# Substitutions in a minibinder against a leucine-rich repeat protein

Our target is a leucine-rich repeat domain-containing protein from Enterobacteriaceae, possibly just one domain of it.

Target sequence: MSLWDALRMNMMISYQELVRTFPNKETISSNFCERLEQWGNKSLNNGEERAIAVERIKEAYNSNMASLDLSYLDLSELPPIPSTVNTLNLENNCLTCLDFADNASLVNINLSFNKIKTITFPNEPKLENIYIDHNNLESLDLKNQHSLVNLEAQNNNLKKN

Starting minibinder: MKKEQVYRYLFRYELEGKERELRVKPNADDSDEAAENFAKEIEDDLRAGGATNIKITIEKEVQ

Structure prediction before any mutation:
Amino acid sequence: MSLWDALRMNMMISYQELVRTFPNKETISSNFCERLEQWGNKSLNNGEERAIAVERIKEAYNSNMASLDLSYLDLSELPPIPSTVNTLNLENNCLTCLDFADNASLVNINLSFNKIKTITFPNEPKLENIYIDHNNLESLDLKNQHSLVNLEAQNNNLKKN
Amino acid sequence: MKKEQVYRYLFRYELEGKERELRVKPNADDSDEAAENFAKEIEDDLRAGGATNIKITIEKEVQ
């Protein structure tokens, strides 16, 4: 048992059990905040503004916000994104590999000016606008993006013949 | 060379009984051949996803 597991089990148990609504399973959704804090605590001394991102994501999560702006934060890794977010701005970061498979509510996504080499889109066909120009993409799979209306993918390394 | 202004490929197609449109901005510095290959890759993806009756035209971007 890790120290933080023991802390969660022993020091927070009585408080958590007092505020939990068992057998209500909605407390499972609080796992998002734990994942977010873990992501924020991975920050290395590399100029990333993870603390700012954490604060914005907490606000979006707690207020069920549809829009989330994480642009210009020098992020190198995708944070957990609340499931209510349909409009996500990650412009001007340092992202390289992105997996949005669990973010089925996304409609608009701005990933311009990153270092993205690979991206996985959600299987749900809700994405309408994708801005992913000025990245390092070598391929882009759009087969399942049935709602797509605008794509900006200029200035990448897409298939060269 | 086509117009030197900002432009997009406009894909009109049918999918699941509905008519759809997709606008795609090509690389500004691509040769005509590279831009056409990119448009063909998009067409192939649309077709693999079930799109039919795909028409591709060039549309001047509204400034």

Every structure and binding effect we discuss is computed rather than measured.

## p.Arg20His and p.Asn27Arg

We begin with two substitutions in the binder's second strand. Arg20 hydrogen-bonds to the backbone of target His146, while Asn27 rests against target Gln154 and bonds to the backbone of target Asn155.

Checked in silico, the pair looks like a downgrade, so we keep the starting design. The variant cannot be placed reliably on the target, and we cannot say which substitution is responsible.

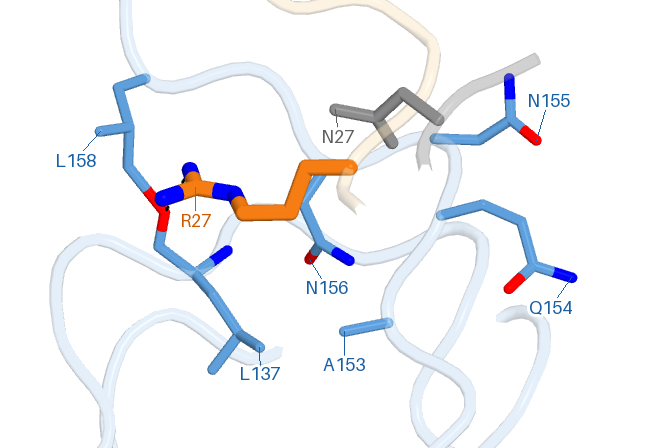
Here is p.Asn27Arg near target Gln154, Asn155 and Asn156, with the old side chain gray, the new one orange and target residues blue. The close-ups each come from a single predicted structure, whose polar contacts are dashed; some don't hold up in repeat predictions, and the text doesn't count them.

## p.Ala28Phe

Ala28, also in the binder's second strand, has no lasting contact with the target.

Note that p.Ala28Phe is expected to strengthen the complex, and it enters the working design. The ring reaches target Leu158 and Lys159, and binder Lys25 gains backbone hydrogen bonds to target Ala153 and Gln154. Covering that greasy leucine may help settle this end of the strand.

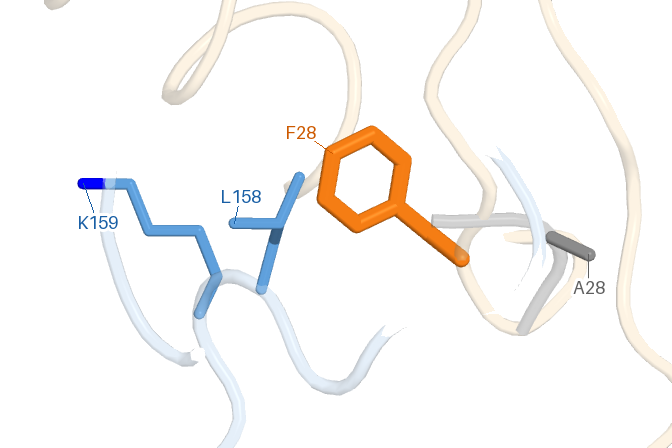
We see p.Ala28Phe beside target Leu158 and Lys159, with the old binder laid onto the new pose.

## p.Pro26Ser and p.Ser31Asp

In the same binder strand, Pro26 only grazes target Ala153, Gln154 and Leu158. Binder Ser31 sits in a loop, without a regular partner on the target.

Our comment on this pair is that it seems to help predicted binding, so both go forward. Ser26 just brushes target Ala153 and Gln154, and Asp31 finds no partner, so their contacts explain little. Proline lacks a backbone NH and often suits strands poorly, but we cannot divide the credit.

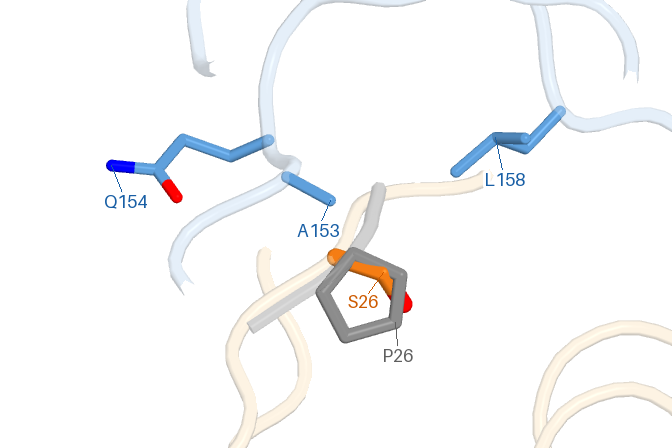
This is p.Pro26Ser with target Ala153, Gln154 and Leu158.

## p.Leu15Phe

Now to the binder's first strand, where Leu15 lies against target His146.

Against this target, the p.Leu15Phe variant is predicted to be a better binder than the working design, and replaces it. The partner is still target His146. A flat aromatic ring probably covers the histidine more fully than a branched leucine does.

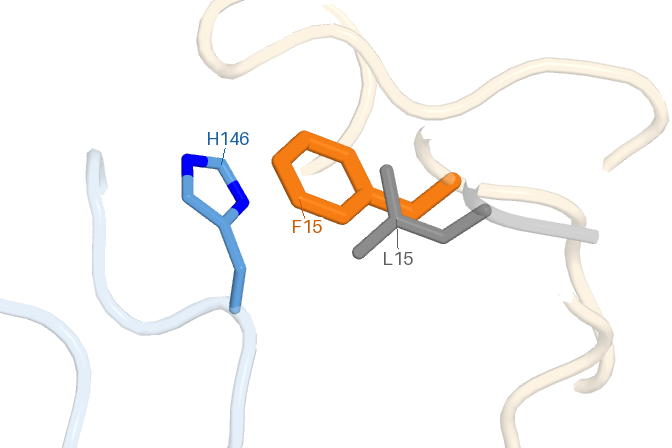
The view shows p.Leu15Phe and target His146.

## p.Tyr9Phe

Tyr9 belongs to that same binder strand and makes no consistent contact with the target.

Run through the computation, p.Tyr9Phe looks like a wash, and we keep tyrosine. Phenylalanine does not engage the target either, so the hydroxyl apparently has no job at the interface.

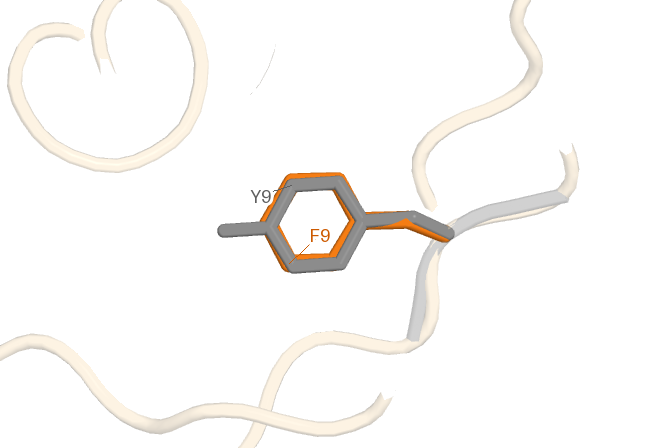
This is p.Tyr9Phe, with no target residue near enough to draw.

## p.Tyr13Leu, p.Ser26Tyr and p.Ile42Val

This step changes three parts of the binder. Tyr13, in the first strand, skims target His146 and Leu148. Ser26, in the second, lightly meets target Ala153 and Gln154. Ile42, in the helix, leans on target Leu142.

Together, these are expected to strengthen the complex, and all three join the working design. Leu13 loses touch with the target, and Val42 stays on target Leu142. Tyr26 spreads across target Ala153, Gln154 and Leu158 and hydrogen-bonds to the backbone of target Asn156 and Leu158.

Elsewhere, binder Arg20 gains contacts with target His146 and Leu148, and binder Lys25 forms a salt bridge with target Glu152, while binder Phe28 leaves target Lys159. The tyrosine is a plausible contributor, though this step alone cannot isolate it.

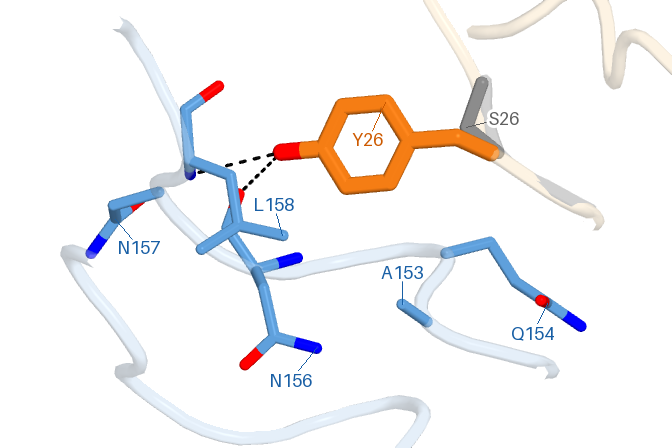
We see p.Ser26Tyr among target Ala153, Gln154, Asn156 and Leu158, with the old binder laid onto the new pose.

## p.Glu41Ser

On the binder's helix, Glu41 lies against target Lys160.

This substitution seems not to matter for modelled binding, so glutamate stays. The short serine gives up the contact at no apparent cost. Opposite charges look attractive, but perhaps water screens this pair enough that it contributes little.

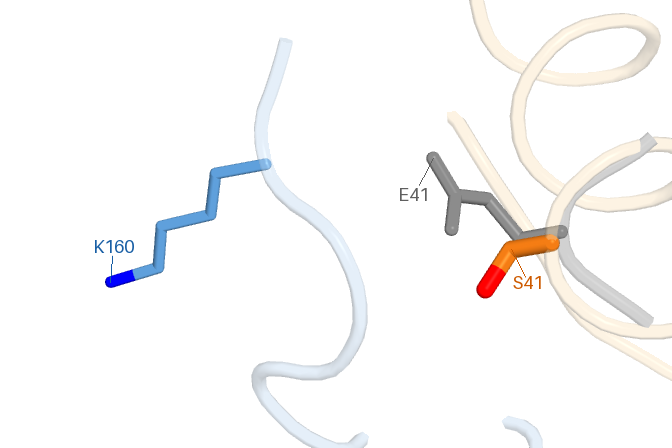
Here is p.Glu41Ser beside target Lys160.

## p.Arg20Glu

Back in the binder's second strand, Arg20 now rests on target His146 and hydrogen-bonds to the backbone of target Gln145, His146 and Leu148.

The p.Arg20Glu variant is predicted to be a far worse binder than the working design, and we retain arginine. Glutamate makes no stable contact with the target. Arginine can donate hydrogen bonds to backbone carbonyl oxygens, whereas a carboxylate cannot and is likely repelled by them. That also fits the earlier variant with the shorter histidine, although it carried another substitution too.

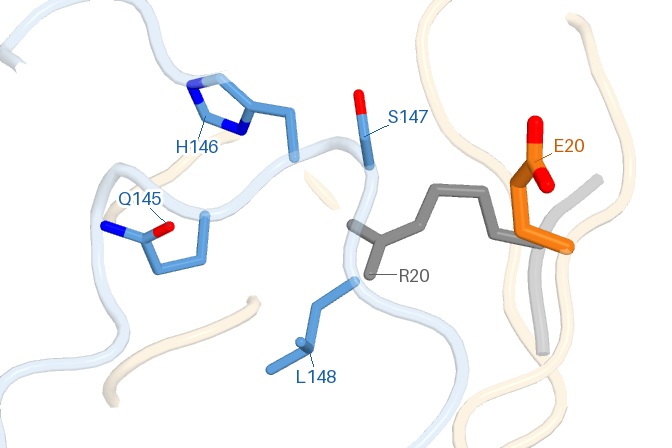
The view shows p.Arg20Glu at target Gln145, His146, Ser147 and Leu148.

## p.Tyr26Phe

Binder Tyr26 covers target Ala153, Gln154 and Leu158 and bonds to the backbone of target Asn156 and Leu158. This substitution removes just its hydroxyl.

Checked in silico, p.Tyr26Phe looks like a major downgrade, so tyrosine remains. The ring still meets target Ala153 and Leu158, but the hydrogen bonds and the Gln154 contact disappear. Farther along, binder Arg20 loses its hold on target His146 and Leu148. We can infer that the hydroxyl anchors the ring in the target's loop, and may help position the whole strand.

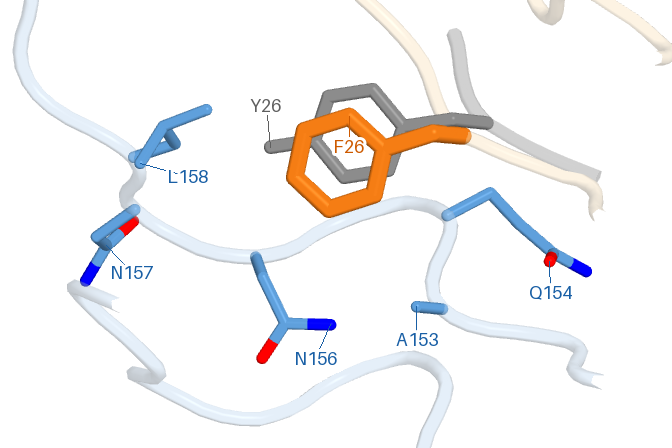
This is p.Tyr26Phe with target Ala153, Gln154, Asn156 and Leu158.

## p.Arg23Phe

Arg23, midway along the binder's second strand, pairs backbone to backbone with target Val149 and Leu151.

Note that p.Arg23Phe is expected to leave the complex about as strong as before, and we keep arginine. Phenylalanine makes the same hydrogen bonds. Because the main chain supplies them, even a very different side chain can apparently serve.

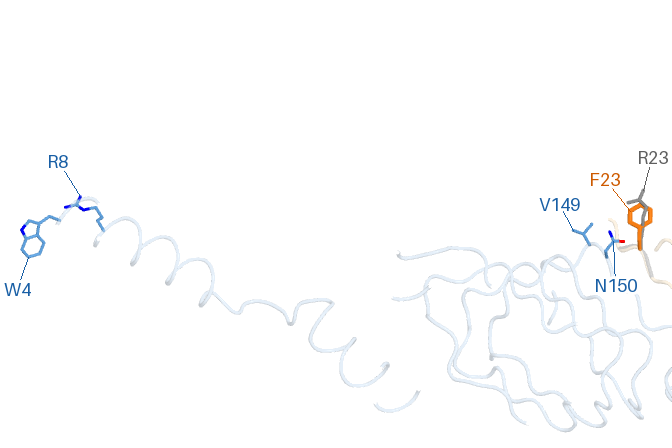
Here is p.Arg23Phe near target Trp4, Arg8, Val149 and Asn150.

## p.Val24Ala

Next door in the binder, Val24 presses against target Leu151.

Trimming it seems to hurt predicted binding badly, so valine stays. Alanine still reaches target Leu151, so the contacts alone do not explain the size of the loss. Probably it fills the space less well, and it also favors a strand conformation less than valine does. Notice how differently neighboring positions can respond.

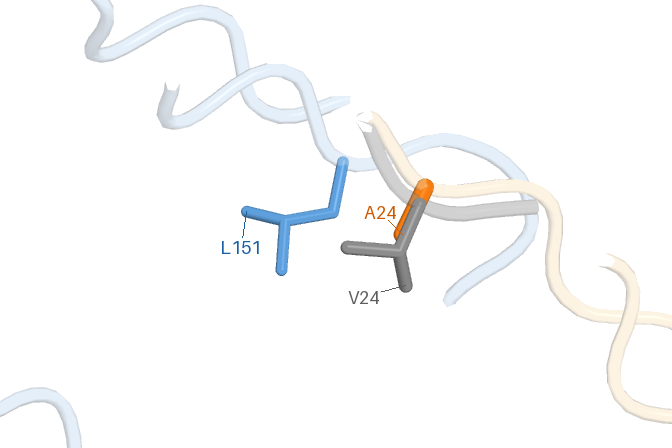
We see p.Val24Ala against target Leu151.

## p.Tyr26Met

We return to binder Tyr26, with its ring on target Ala153, Gln154 and Leu158 and its bonds to the backbone of target Asn156 and Leu158.

With methionine, the design is predicted to bind the target far worse than the working design, which we keep. Met26 touches target Ala153 and Leu158 but forms no hydrogen bonds to the loop. The salt bridge from binder Lys25 to target Glu152 also goes. As with phenylalanine, hydrophobic bulk alone appears insufficient.

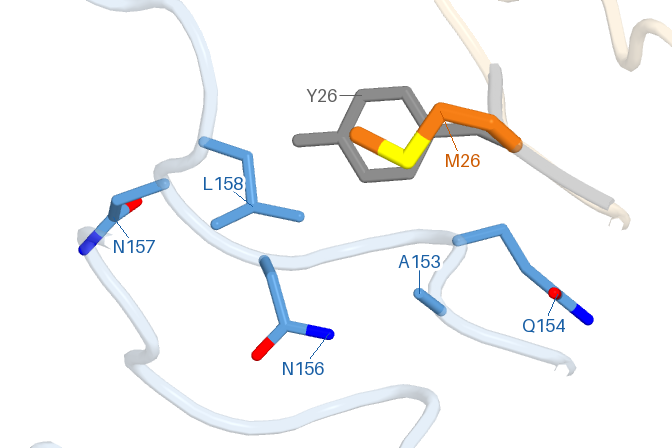
The view shows p.Tyr26Met among target Ala153, Gln154, Asn156 and Leu158.

## p.Phe38Tyr

Phe38 reaches from the binder's helix to target Leu158.

In the computed comparison, p.Phe38Tyr looks like a wash, and phenylalanine stays. Tyrosine only grazes target Leu158, and its hydroxyl gains no bond to the target. This contact seems to tolerate some loosening.

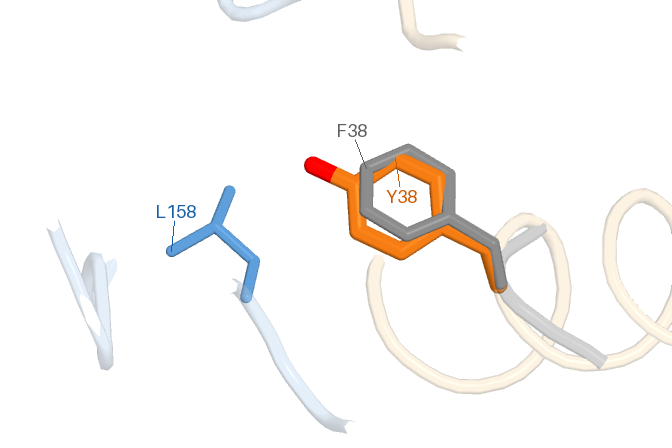
This is p.Phe38Tyr beside target Leu158.

## p.Phe15Gly, p.Asp30Glu and p.Glu41Gln

In the binder, first-strand Phe15 covers target His146, loop residue Asp30 has no settled target partner, and helix residue Glu41 meets target Lys160.

This combination is expected to weaken the complex greatly, and we take none of it forward. Gly15 and Glu30 have no lasting target contacts, and Gln41 merely brushes target Leu140. Binder Arg20 and Tyr26 also lose some of their hydrogen bonds. Glycine is the natural suspect, since it removes the ring and can loosen a strand, and position 41 already tolerated serine. Still, the effects are not separated.

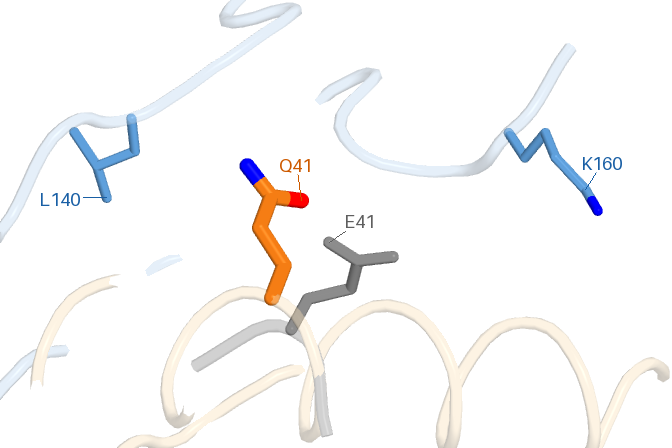
Here is p.Glu41Gln with target Leu140 and Lys160.

## p.Tyr26His

Again we take binder Tyr26, which lies over target Ala153, Gln154 and Leu158 and bonds to the backbone of target Asn156 and Leu158. Histidine offers a smaller, polar ring.

The verdict on p.Tyr26His is that it seems to hurt modelled binding severely, so we keep tyrosine. His26 touches target Ala153 and Leu158 without the hydrogen bonds. It can donate such bonds in principle, but probably falls short of where the tyrosine hydroxyl reaches.

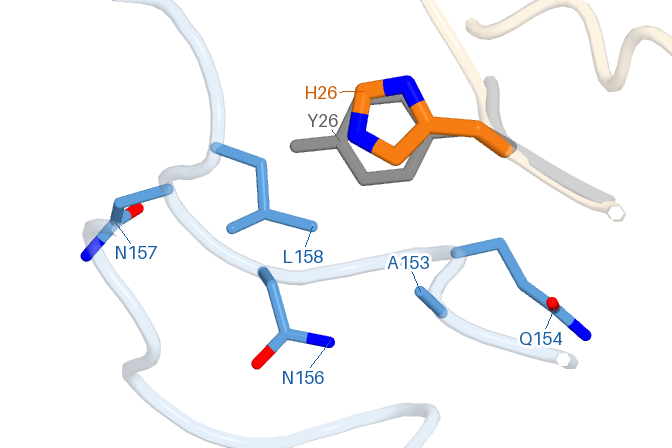
We see p.Tyr26His with target Ala153, Gln154, Asn156 and Leu158.

## p.Glu4Asp and p.Val42Ile

Glu4, in a binder loop, has slight contact with target Asn155. Val42, in the binder's helix, sits against target Leu142.

This variant is predicted to bind about as well as the working design, so neither substitution is kept. Asp4 loses the faint contact, and Ile42 still meets target Leu142. Either branched side chain seems adequate there, which hints that p.Ile42Val mattered little earlier.

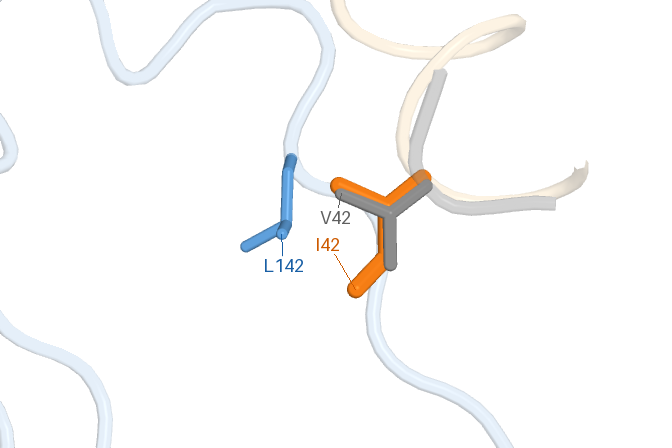
The view shows p.Val42Ile against target Leu142.

## The resulting design

The best design overall carries p.Tyr13Leu, p.Leu15Phe, p.Pro26Tyr (by way of serine), p.Ala28Phe, p.Ser31Asp and p.Ile42Val. It is predicted to bind far better than the starting design, with a confidently modelled interface.

Final sequence: MKKEQVYRYLFRLEFEGKERELRVKYNFDDDDEAAENFAKEVEDDLRAGGATNIKITIEKEVQ

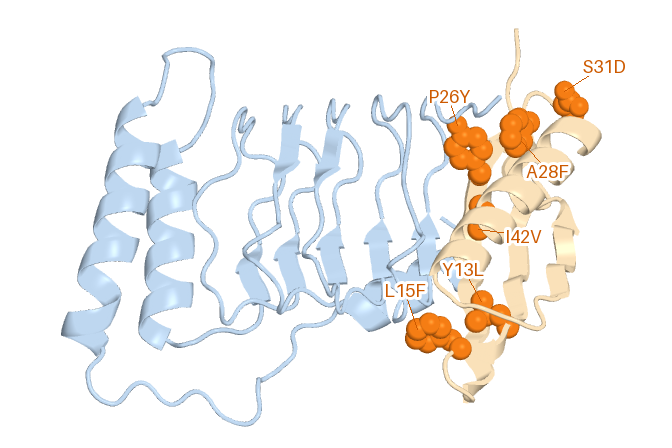
The whole final complex has the target in pale blue, the binder in pale orange and the side chains that differ from the start as orange spheres.

## What this target wants

The predictions favor a binder strand paired through its backbone with target Val149, Leu151 and Ala153, and anchored at both ends. At one end, they favor binder Arg20 donating hydrogen bonds to the target backbone around His146, with an aromatic ring at binder position 15 covering that histidine. At the other, they favor binder Tyr26, which combines a ring against target Leu158 with a hydroxyl that appears to reach the loop's backbone. In between, binder position 24 needs more than alanine against target Leu151, and valine serves.

Binder Phe28 improves predicted binding when introduced, although it has no persistent target contact in the final model. The helix contributes a branched hydrophobic side chain at position 42 against target Leu142, and binder positions 9, 23, 38 and 41 tolerate the single substitutions tried.

The predictions argue against an acid at binder position 20, shrinking position 24, and replacing Tyr26 with phenylalanine, methionine or histidine. With less certainty, they also discourage glycine at binder position 15.